# Editing an antibody against an Mrr-like N-terminal domain

Our target was the restriction system protein Mrr-like N-terminal domain-containing protein from Micrococcaceae: MTNAPDIAQWILDAIHKEKNVYQEAIVPRIAETFGDEWVYTNENGHPAINRDVLKSLRKLRDASVVWNREERCWSVVDAS

Our starting binder was this antibody Fv: VH: QVQLVQSGAEVKKTGSSVKVSCKASGYDFDLNVIHWVRQAPGQALEWMGHFNLVFDETKYNDKFKGRVTLTVDRSMSTAYMELSSLRSEDTAMYYCKTWYGYNAYWGQGTMVTVSS VL: DIVMTQSPDSLAVSLGERATINCKSSQSLRSKNNRQNGLTWYQQKPGQPPKLLIYWASIRSSGVPDRFSGSGSGTDFTLTISSLQAEDVAVYYCQNNLNTPYTFGQGTKVEIK

A model of the two together, with the target as the first chain:
């Protein structure tokens, strides 16, 4: 069954393929693909990802994937 | 740039089948869901079904009573919708659609005209 | 199947005035899992595919002007265009996105008075 690590891996795959993934932009895709129990609207009115998924994502990503707090976006840092 | 490019218009006879293609580019085809929606001339939009490429799972609108078959070709990043046993009321514009980024992206539409 | 009913079927509004479109679902669109309403609004101009405006009843899609807003919960939803512009002439559709089949309303045609 779908669980937080599986969704986190899917997000990581998306980040590597798309190079820039905005958290708010991927939320509807998560809901459509995995189910609406994995997303919510936070207190600021923004689409948000289940916290266990984000925790798993932090464990899975390496230094090539960076989070930009201001833009709320994951990016790939390309050494080449 | 996300693009969904559909096959060209079709003219079909009652009782035959049509297969519409939808070629995706500019996003991660294998990590997404493709929906098919149709619209008869002057009528409302009608959801036909979707293919979830993450799970290889389809769901269909039972209105079509099994006449719709959704398939994909991952090597060509192409989705297909086949509608069998065509009737005159199946005359419509057929769209594929996916969600990416902050938006939904639609194909340009494929007009299917069914005559006796 | 969830039946989506829009009102009115057509609407004529003067430039710069408010346009209000209602959508009623035959069943609650409120998700038991996350309490969000699975209600989407689309705009469709002649000869074009639909364009996403609003999802989850109230969240504007990227590039959608601030004059468009969505509200409502459960079974009763509203799309508001606060100051109608010439480019807003279109047919507007609501859609159930909670449960398959993802049914659409019949559409509301908005014209300039």

Let's begin with the site. The heavy chain faced target helices bearing Trp10, Glu18, Arg29 and Phe34, while the light chain reached Pro28, Asp36 and the strand around Thr41. H: and L: mark the antibody's heavy and light chains, each numbered sequentially; unprefixed residues are the target's.

Every structure and binding change here was computed, not measured. Each round edited the parent sequence, meaning the best design so far.

## 1. L:Y55E and L:L98I

In the starting design, the framework residue L:Tyr55 rested on Pro28, and L:Leu98 grazed Asp36. Editing both was predicted to destabilize the complex. No reliable pose emerged, but a charged glutamate was probably a poor partner for proline's nonpolar ring.

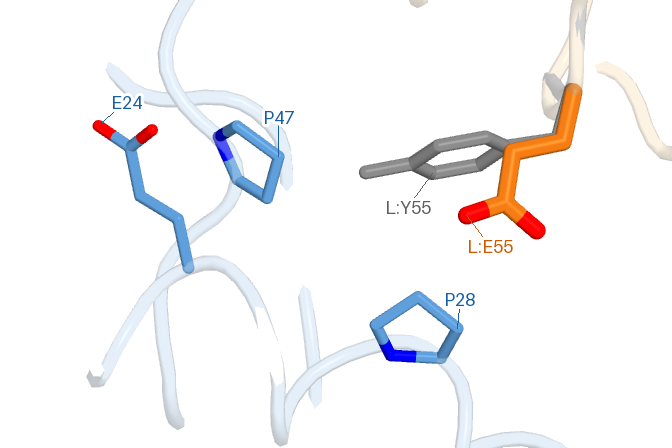
L:Y55E overlaid on the parent's pose near Glu24, Pro28 and Pro47, with the old side chain gray, the new orange and target residues blue. Only one of the repeated predictions is pictured each time, with dashes for its possible hydrogen bonds; the text follows the consensus of the predictions, so the two can differ.

## 2. L:Y55G

Here the same tyrosine over Pro28 became glycine, with nothing else changed. The prediction was a strongly destabilized complex, with no dependable pose. Glycine has no side chain, so the lost packing was a likely cause.

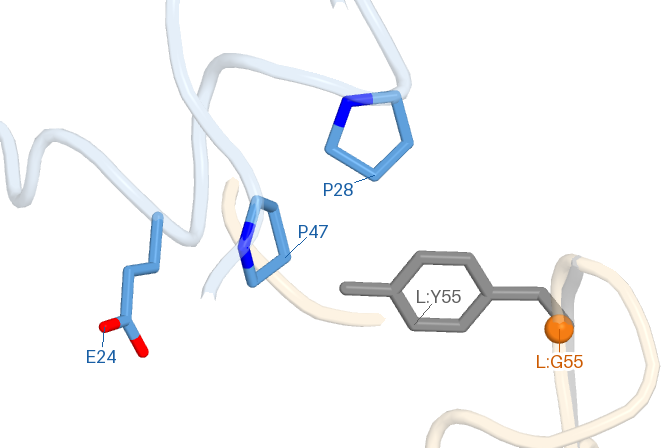
L:Y55G overlaid on the parent's pose near Glu24, Pro28 and Pro47.

## 3. H:N32L and H:Y100R

Now to the heavy chain, where H:Asn32 hydrogen-bonded to Arg29, and H:Tyr100 lay against Arg29 and Glu18, hydrogen-bonding to the latter. These edits were predicted to destabilize the complex severely. The binder could not be placed with confidence. Conceivably, Arg29 lost a polar partner while gaining a repulsive neighbor.

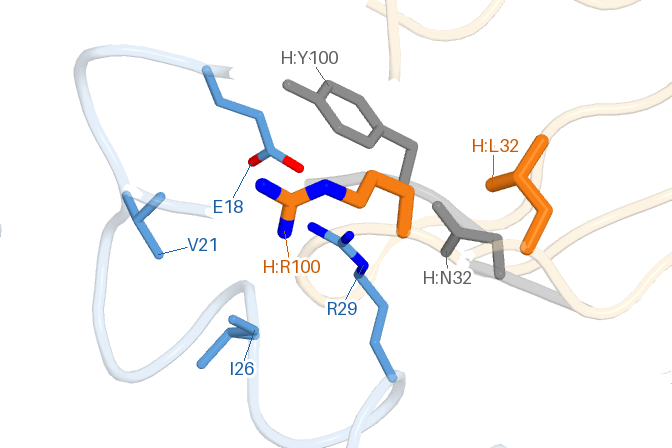
H:Y100R and H:N32L overlaid on the parent's pose near Glu18 and Arg29.

## 4. H:Y102W

In CDR-H3, H:Tyr102 covered Tyr22, Glu24 and Ala25. Tryptophan left predicted stability essentially unchanged, so the parent sequence stayed. The new ring kept Tyr22 and Ala25, suggesting that the Glu24 contact was dispensable.

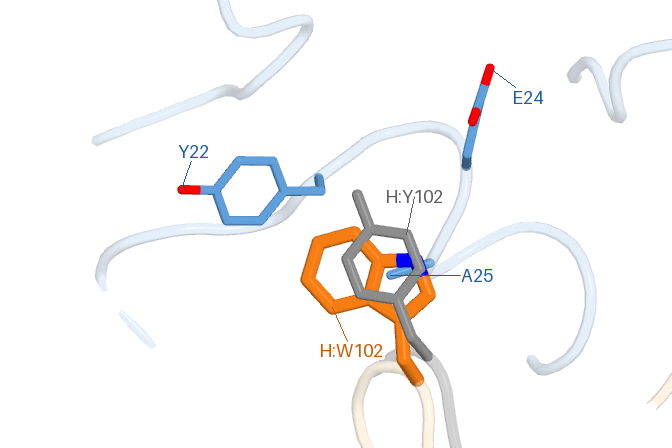
H:Y102W beside Tyr22, Glu24 and Ala25.

## 5. H:N52R and H:Y100R

H:Asn52 hydrogen-bonded to the backbone of Thr33, while H:Tyr100 met Glu18 and Arg29. With arginine at both positions, the complex was predicted to be greatly destabilized, and its pose was uncertain. Repulsion from Arg29 was again plausible, but so was a poor fit beside Thr33.

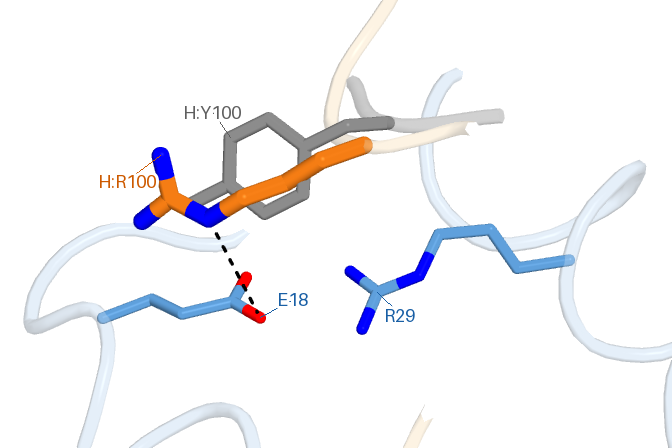
H:Y100R beside Glu18 and Arg29.

## 6. L:Q36S

Over in CDR-L1, L:Gln36 hydrogen-bonded to Thr41. Shortening it to serine was predicted to stabilize the complex, and the edit entered the parent sequence.

Serine itself hardly reached Thr41, but consider its neighbors. L:Asn33 gained a hydrogen bond to the Val39 backbone and L:Arg35 met Tyr40, while L:Ser31 and L:Asn33 gave up hydrogen bonds to Asp36. A smaller side chain may have let the loop settle along the target's strand.

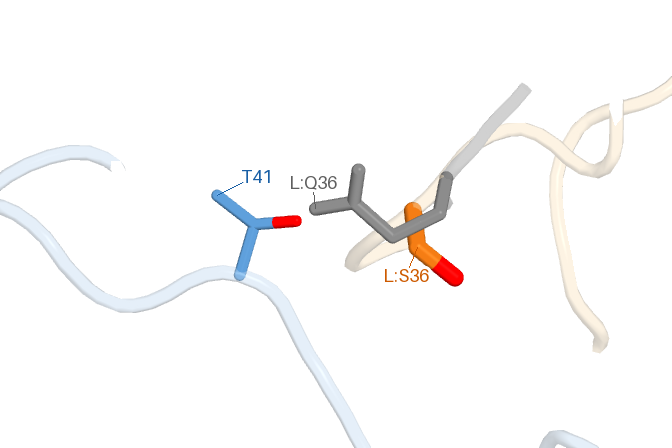
L:Q36S beside Thr41.

## 7. H:Y100F and L:G38L

H:Tyr100 touched Arg29 and hydrogen-bonded to Glu18; L:Gly38 had no lasting target contact. Together, the edits were predicted to stabilize the complex substantially, and both were carried forward.

Phenylalanine kept the packing without the hydrogen bond, and leucine reached Asp36. Elsewhere, H:Asp28 formed a salt bridge with Arg29, and L:Ser36 bonded to the Thr41 backbone. The ring apparently mattered more than its hydroxyl, though either edit could have supplied the gain.

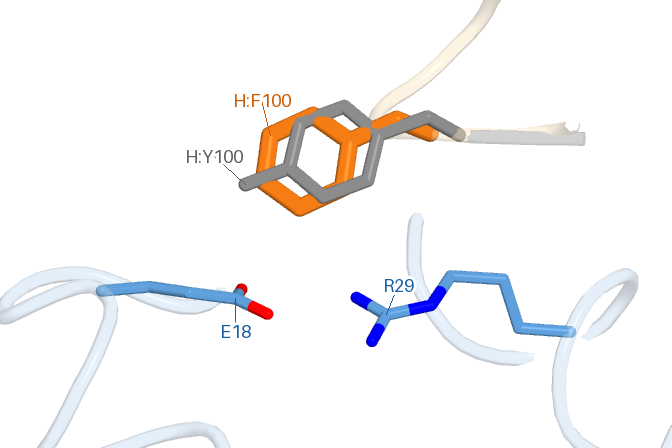
H:Y100F beside Glu18 and Arg29.

## 8. H:Y102L and L:S31K

H:Tyr102 spanned Tyr22, Glu24 and Ala25, and L:Ser31 leaned on Asp36. A large destabilization was predicted for this pair. Lysine made a salt bridge with Asp36, but leucine retained only Ala25, and CDR-L1 lost hydrogen bonds to the Val39 and Thr41 backbone. The new charge pair seemingly could not repay those losses.

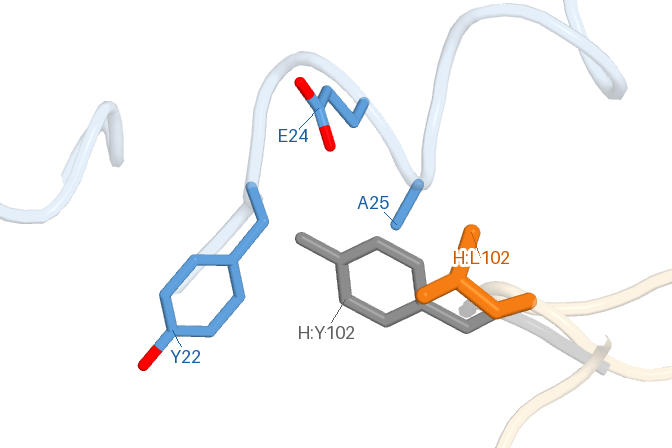
H:Y102L beside Tyr22, Glu24 and Ala25.

## 9. H:D28L and L:I59P

H:Asp28 touched Lys17 and the like-charged Glu18 while pairing with Arg29; L:Ile59 sat against Pro47. The edits were predicted to destabilize the complex. Leucine kept only Lys17, and proline scarcely reached Pro47. Losing the salt bridge, the nonpolar packing or both may have outweighed any relief from repulsion.

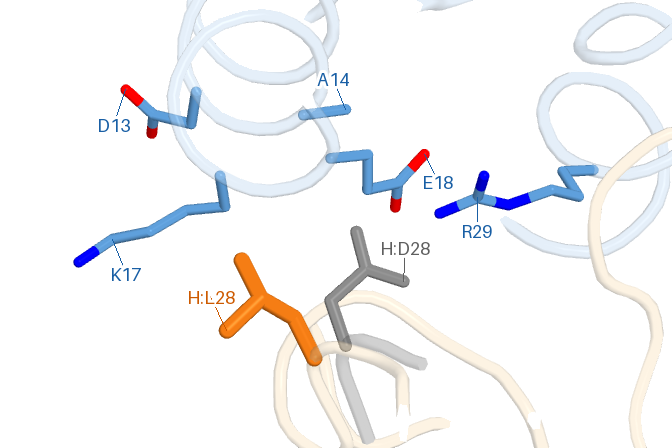
H:D28L near Lys17, Glu18 and Arg29.

## 10. H:D56N and H:F100Y

H:Asp56 had no regular target partner, and H:Phe100 lay against Glu18 and Arg29. In the prediction, these changes destabilized the complex. The restored tyrosine touched only Glu18, and H:Asp28 lost its bridge to Arg29. Since H:Asn56 also made no steady contact, the hydroxyl was the likelier cause, though it was not tested alone.

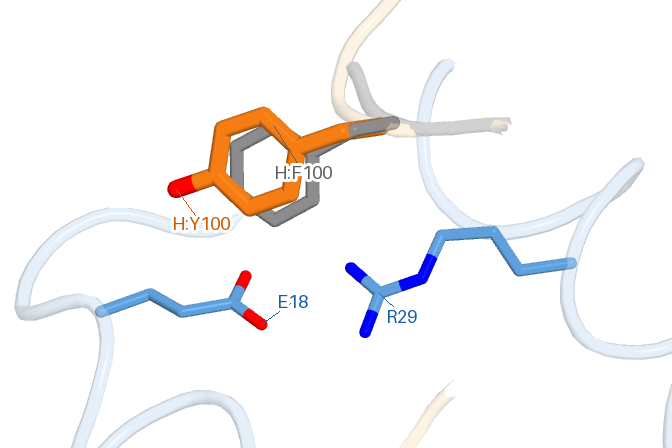
H:F100Y beside Glu18 and Arg29.

## 11. H:N52Y and L:I59V

H:Asn52 held the Thr33 backbone by a hydrogen bond, and L:Ile59 contacted Pro47. This combination was predicted to destabilize the complex sharply. Without a trustworthy pose, we can only suspect that tyrosine was too bulky for asparagine's place.

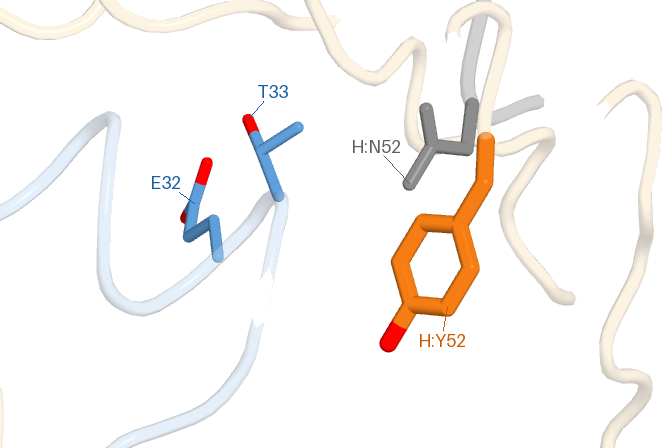
H:N52Y beside Glu32 and Thr33.

## 12. H:N32H and H:F55L

H:Asn32 hydrogen-bonded to Arg29, while H:Phe55 covered Thr33 and Phe34. The pair was predicted to stabilize the complex and joined the parent sequence.

Histidine kept the hydrogen bond and added packing against Arg29; leucine retained Phe34. H:Asp28 switched its salt bridge to Lys17 and left Glu18, the H:Leu31 backbone bonded to Arg29, and L:Tyr55 bonded to the Glu24 backbone. A closer fit around Arg29 and less repulsion may have helped, but neither edit can take sole credit.

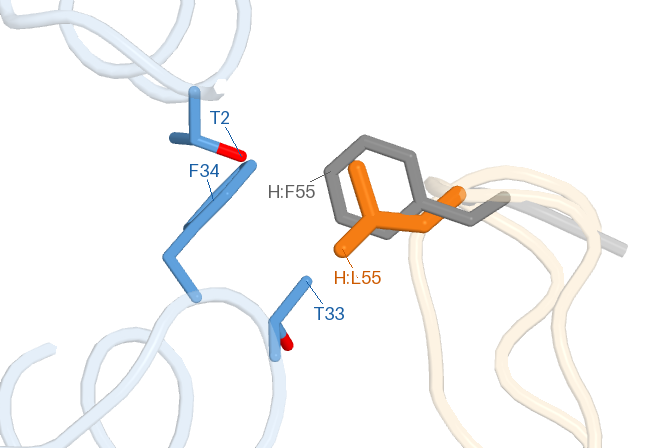
H:F55L near Thr2, Thr33 and Phe34.

## 13. H:D28T and L:N33Q

H:Asp28 now paired with Lys17, and L:Asn33 bonded to the Val39 backbone. Predicted stability hardly moved, and the edits were not kept. Threonine still touched Lys17, and glutamine met Glu37 instead. New hydrogen bonds from CDR-L1 to Asp36 perhaps offset the lost interactions.

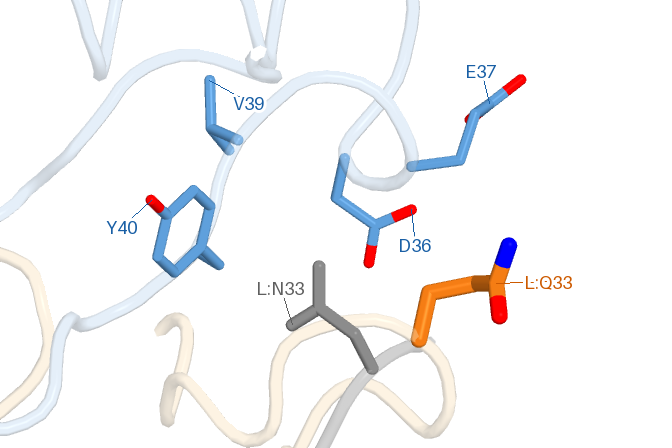
L:N33Q near Asp36, Glu37, Val39 and Tyr40.

## 14. H:W99G and L:R35Y

H:Trp99 pressed against Pro28 and Arg29 and bonded to the Ala25 backbone; L:Arg35 hydrogen-bonded with Thr41. Replacing them was predicted to destabilize the complex greatly. Glycine merely brushed Glu32, tyrosine found no steady partner, and H:Phe100 and H:Tyr102 lost Glu18 and Tyr22, respectively. Both loops may have lost an anchor.

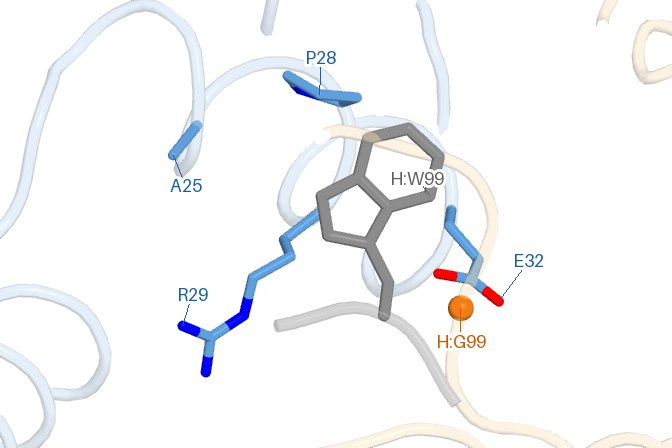
H:W99G near Ala25, Pro28, Arg29 and Glu32.

## 15. H:V33K and H:N52L

H:Val33 nestled against Glu32 and Thr33, whose backbone bonded to H:Asn52. The complex was predicted to be heavily destabilized, and no clear pose resulted. Lysine might look attractive near a glutamate, but it may not have fitted, and leucine's side chain cannot hydrogen-bond.

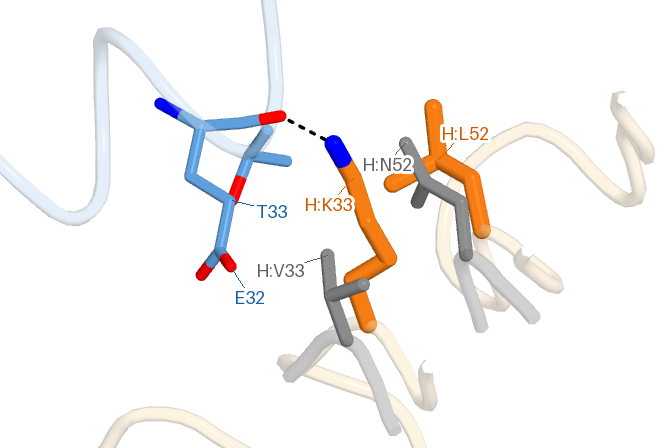
H:V33K and H:N52L beside Glu32 and Thr33.

## 16. H:D28Y and L:Y55F

H:Asp28 bridged to Lys17, while L:Tyr55 rested on Pro28 and bonded to the Glu24 backbone. The prediction was roughly neutral, leaving the parent sequence in place. Both polar interactions disappeared, yet the new rings still touched Lys17 and Pro28. Think back to glycine at L:55: the ring was probably what counted there.

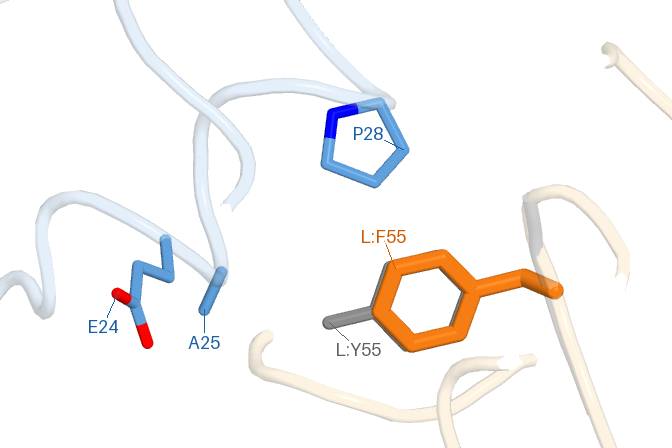
L:Y55F near Glu24, Ala25 and Pro28.

## 17. H:Y102E

H:Tyr102 still lay across Tyr22, Glu24 and Ala25. Glutamate was predicted to destabilize the complex. Like leucine earlier, it kept only Ala25, whereas tryptophan had also held Tyr22. That suggested a need for a broad aromatic face, and repulsion from Glu24 may have added to the cost.

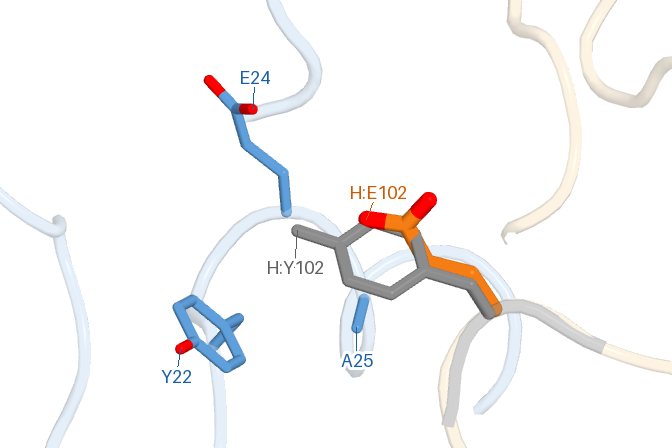
H:Y102E beside Tyr22, Glu24 and Ala25.

## What this target wants

The best design came from round 12 and carried H:N32H, H:F55L, H:Y100F, L:Q36S and L:G38L. Together, these were predicted to stabilize the complex greatly relative to the start.

Here is its sequence: VH: QVQLVQSGAEVKKTGSSVKVSCKASGYDFDLHVIHWVRQAPGQALEWMGHFNLVLDETKYNDKFKGRVTLTVDRSMSTAYMELSSLRSEDTAMYYCKTWFGYNAYWGQGTMVTVSS VL: DIVMTQSPDSLAVSLGERATINCKSSQSLRSKNNRSNLLTWYQQKPGQPPKLLIYWASIRSSGVPDRFSGSGSGTDFTLTISSLQAEDVAVYYCQNNLNTPYTFGQGTKVEIK

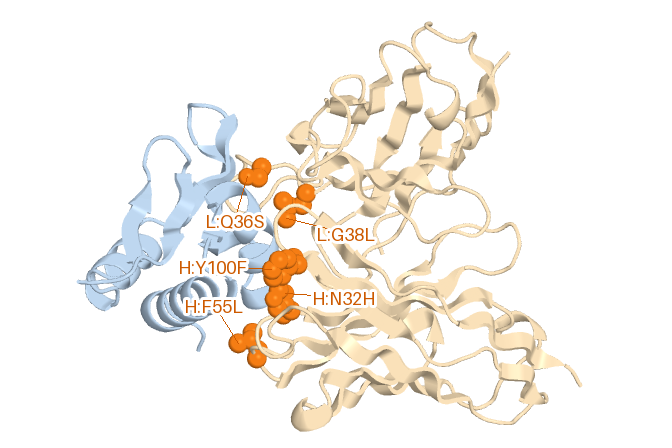
The whole final complex, with the target pale blue, the binder pale orange and side chains that differ from the start as orange spheres.

So what should we take home? The predictions favored aromatic rings against the target's helices: tryptophan at H:99 over Pro28 and Arg29, phenylalanine at H:100 against Glu18, tyrosine or tryptophan at H:102 reaching from Ala25 to Tyr22, and tyrosine or phenylalanine at L:55 on Pro28.

Around those rings, they favored a small serine at L:36, with CDR-L1 hydrogen-bonding along the Val39 to Thr41 backbone. Paired edits, which give less certain evidence, supported histidine at H:32 beside Arg29, compact valine at H:33 and asparagine at H:52 beside Thr33, leucine at H:55 and L:38, and isoleucine at L:59 on Pro47. H:28 appeared more forgiving, accepting threonine or tyrosine.

The predictions disfavored stripping away those central rings, along with every combination that replaced H:Asn52 or put a positive charge at H:33 or H:100. For all the acidic residues at this site, modelled binding favored close packing and backbone hydrogen bonds over added positive charge.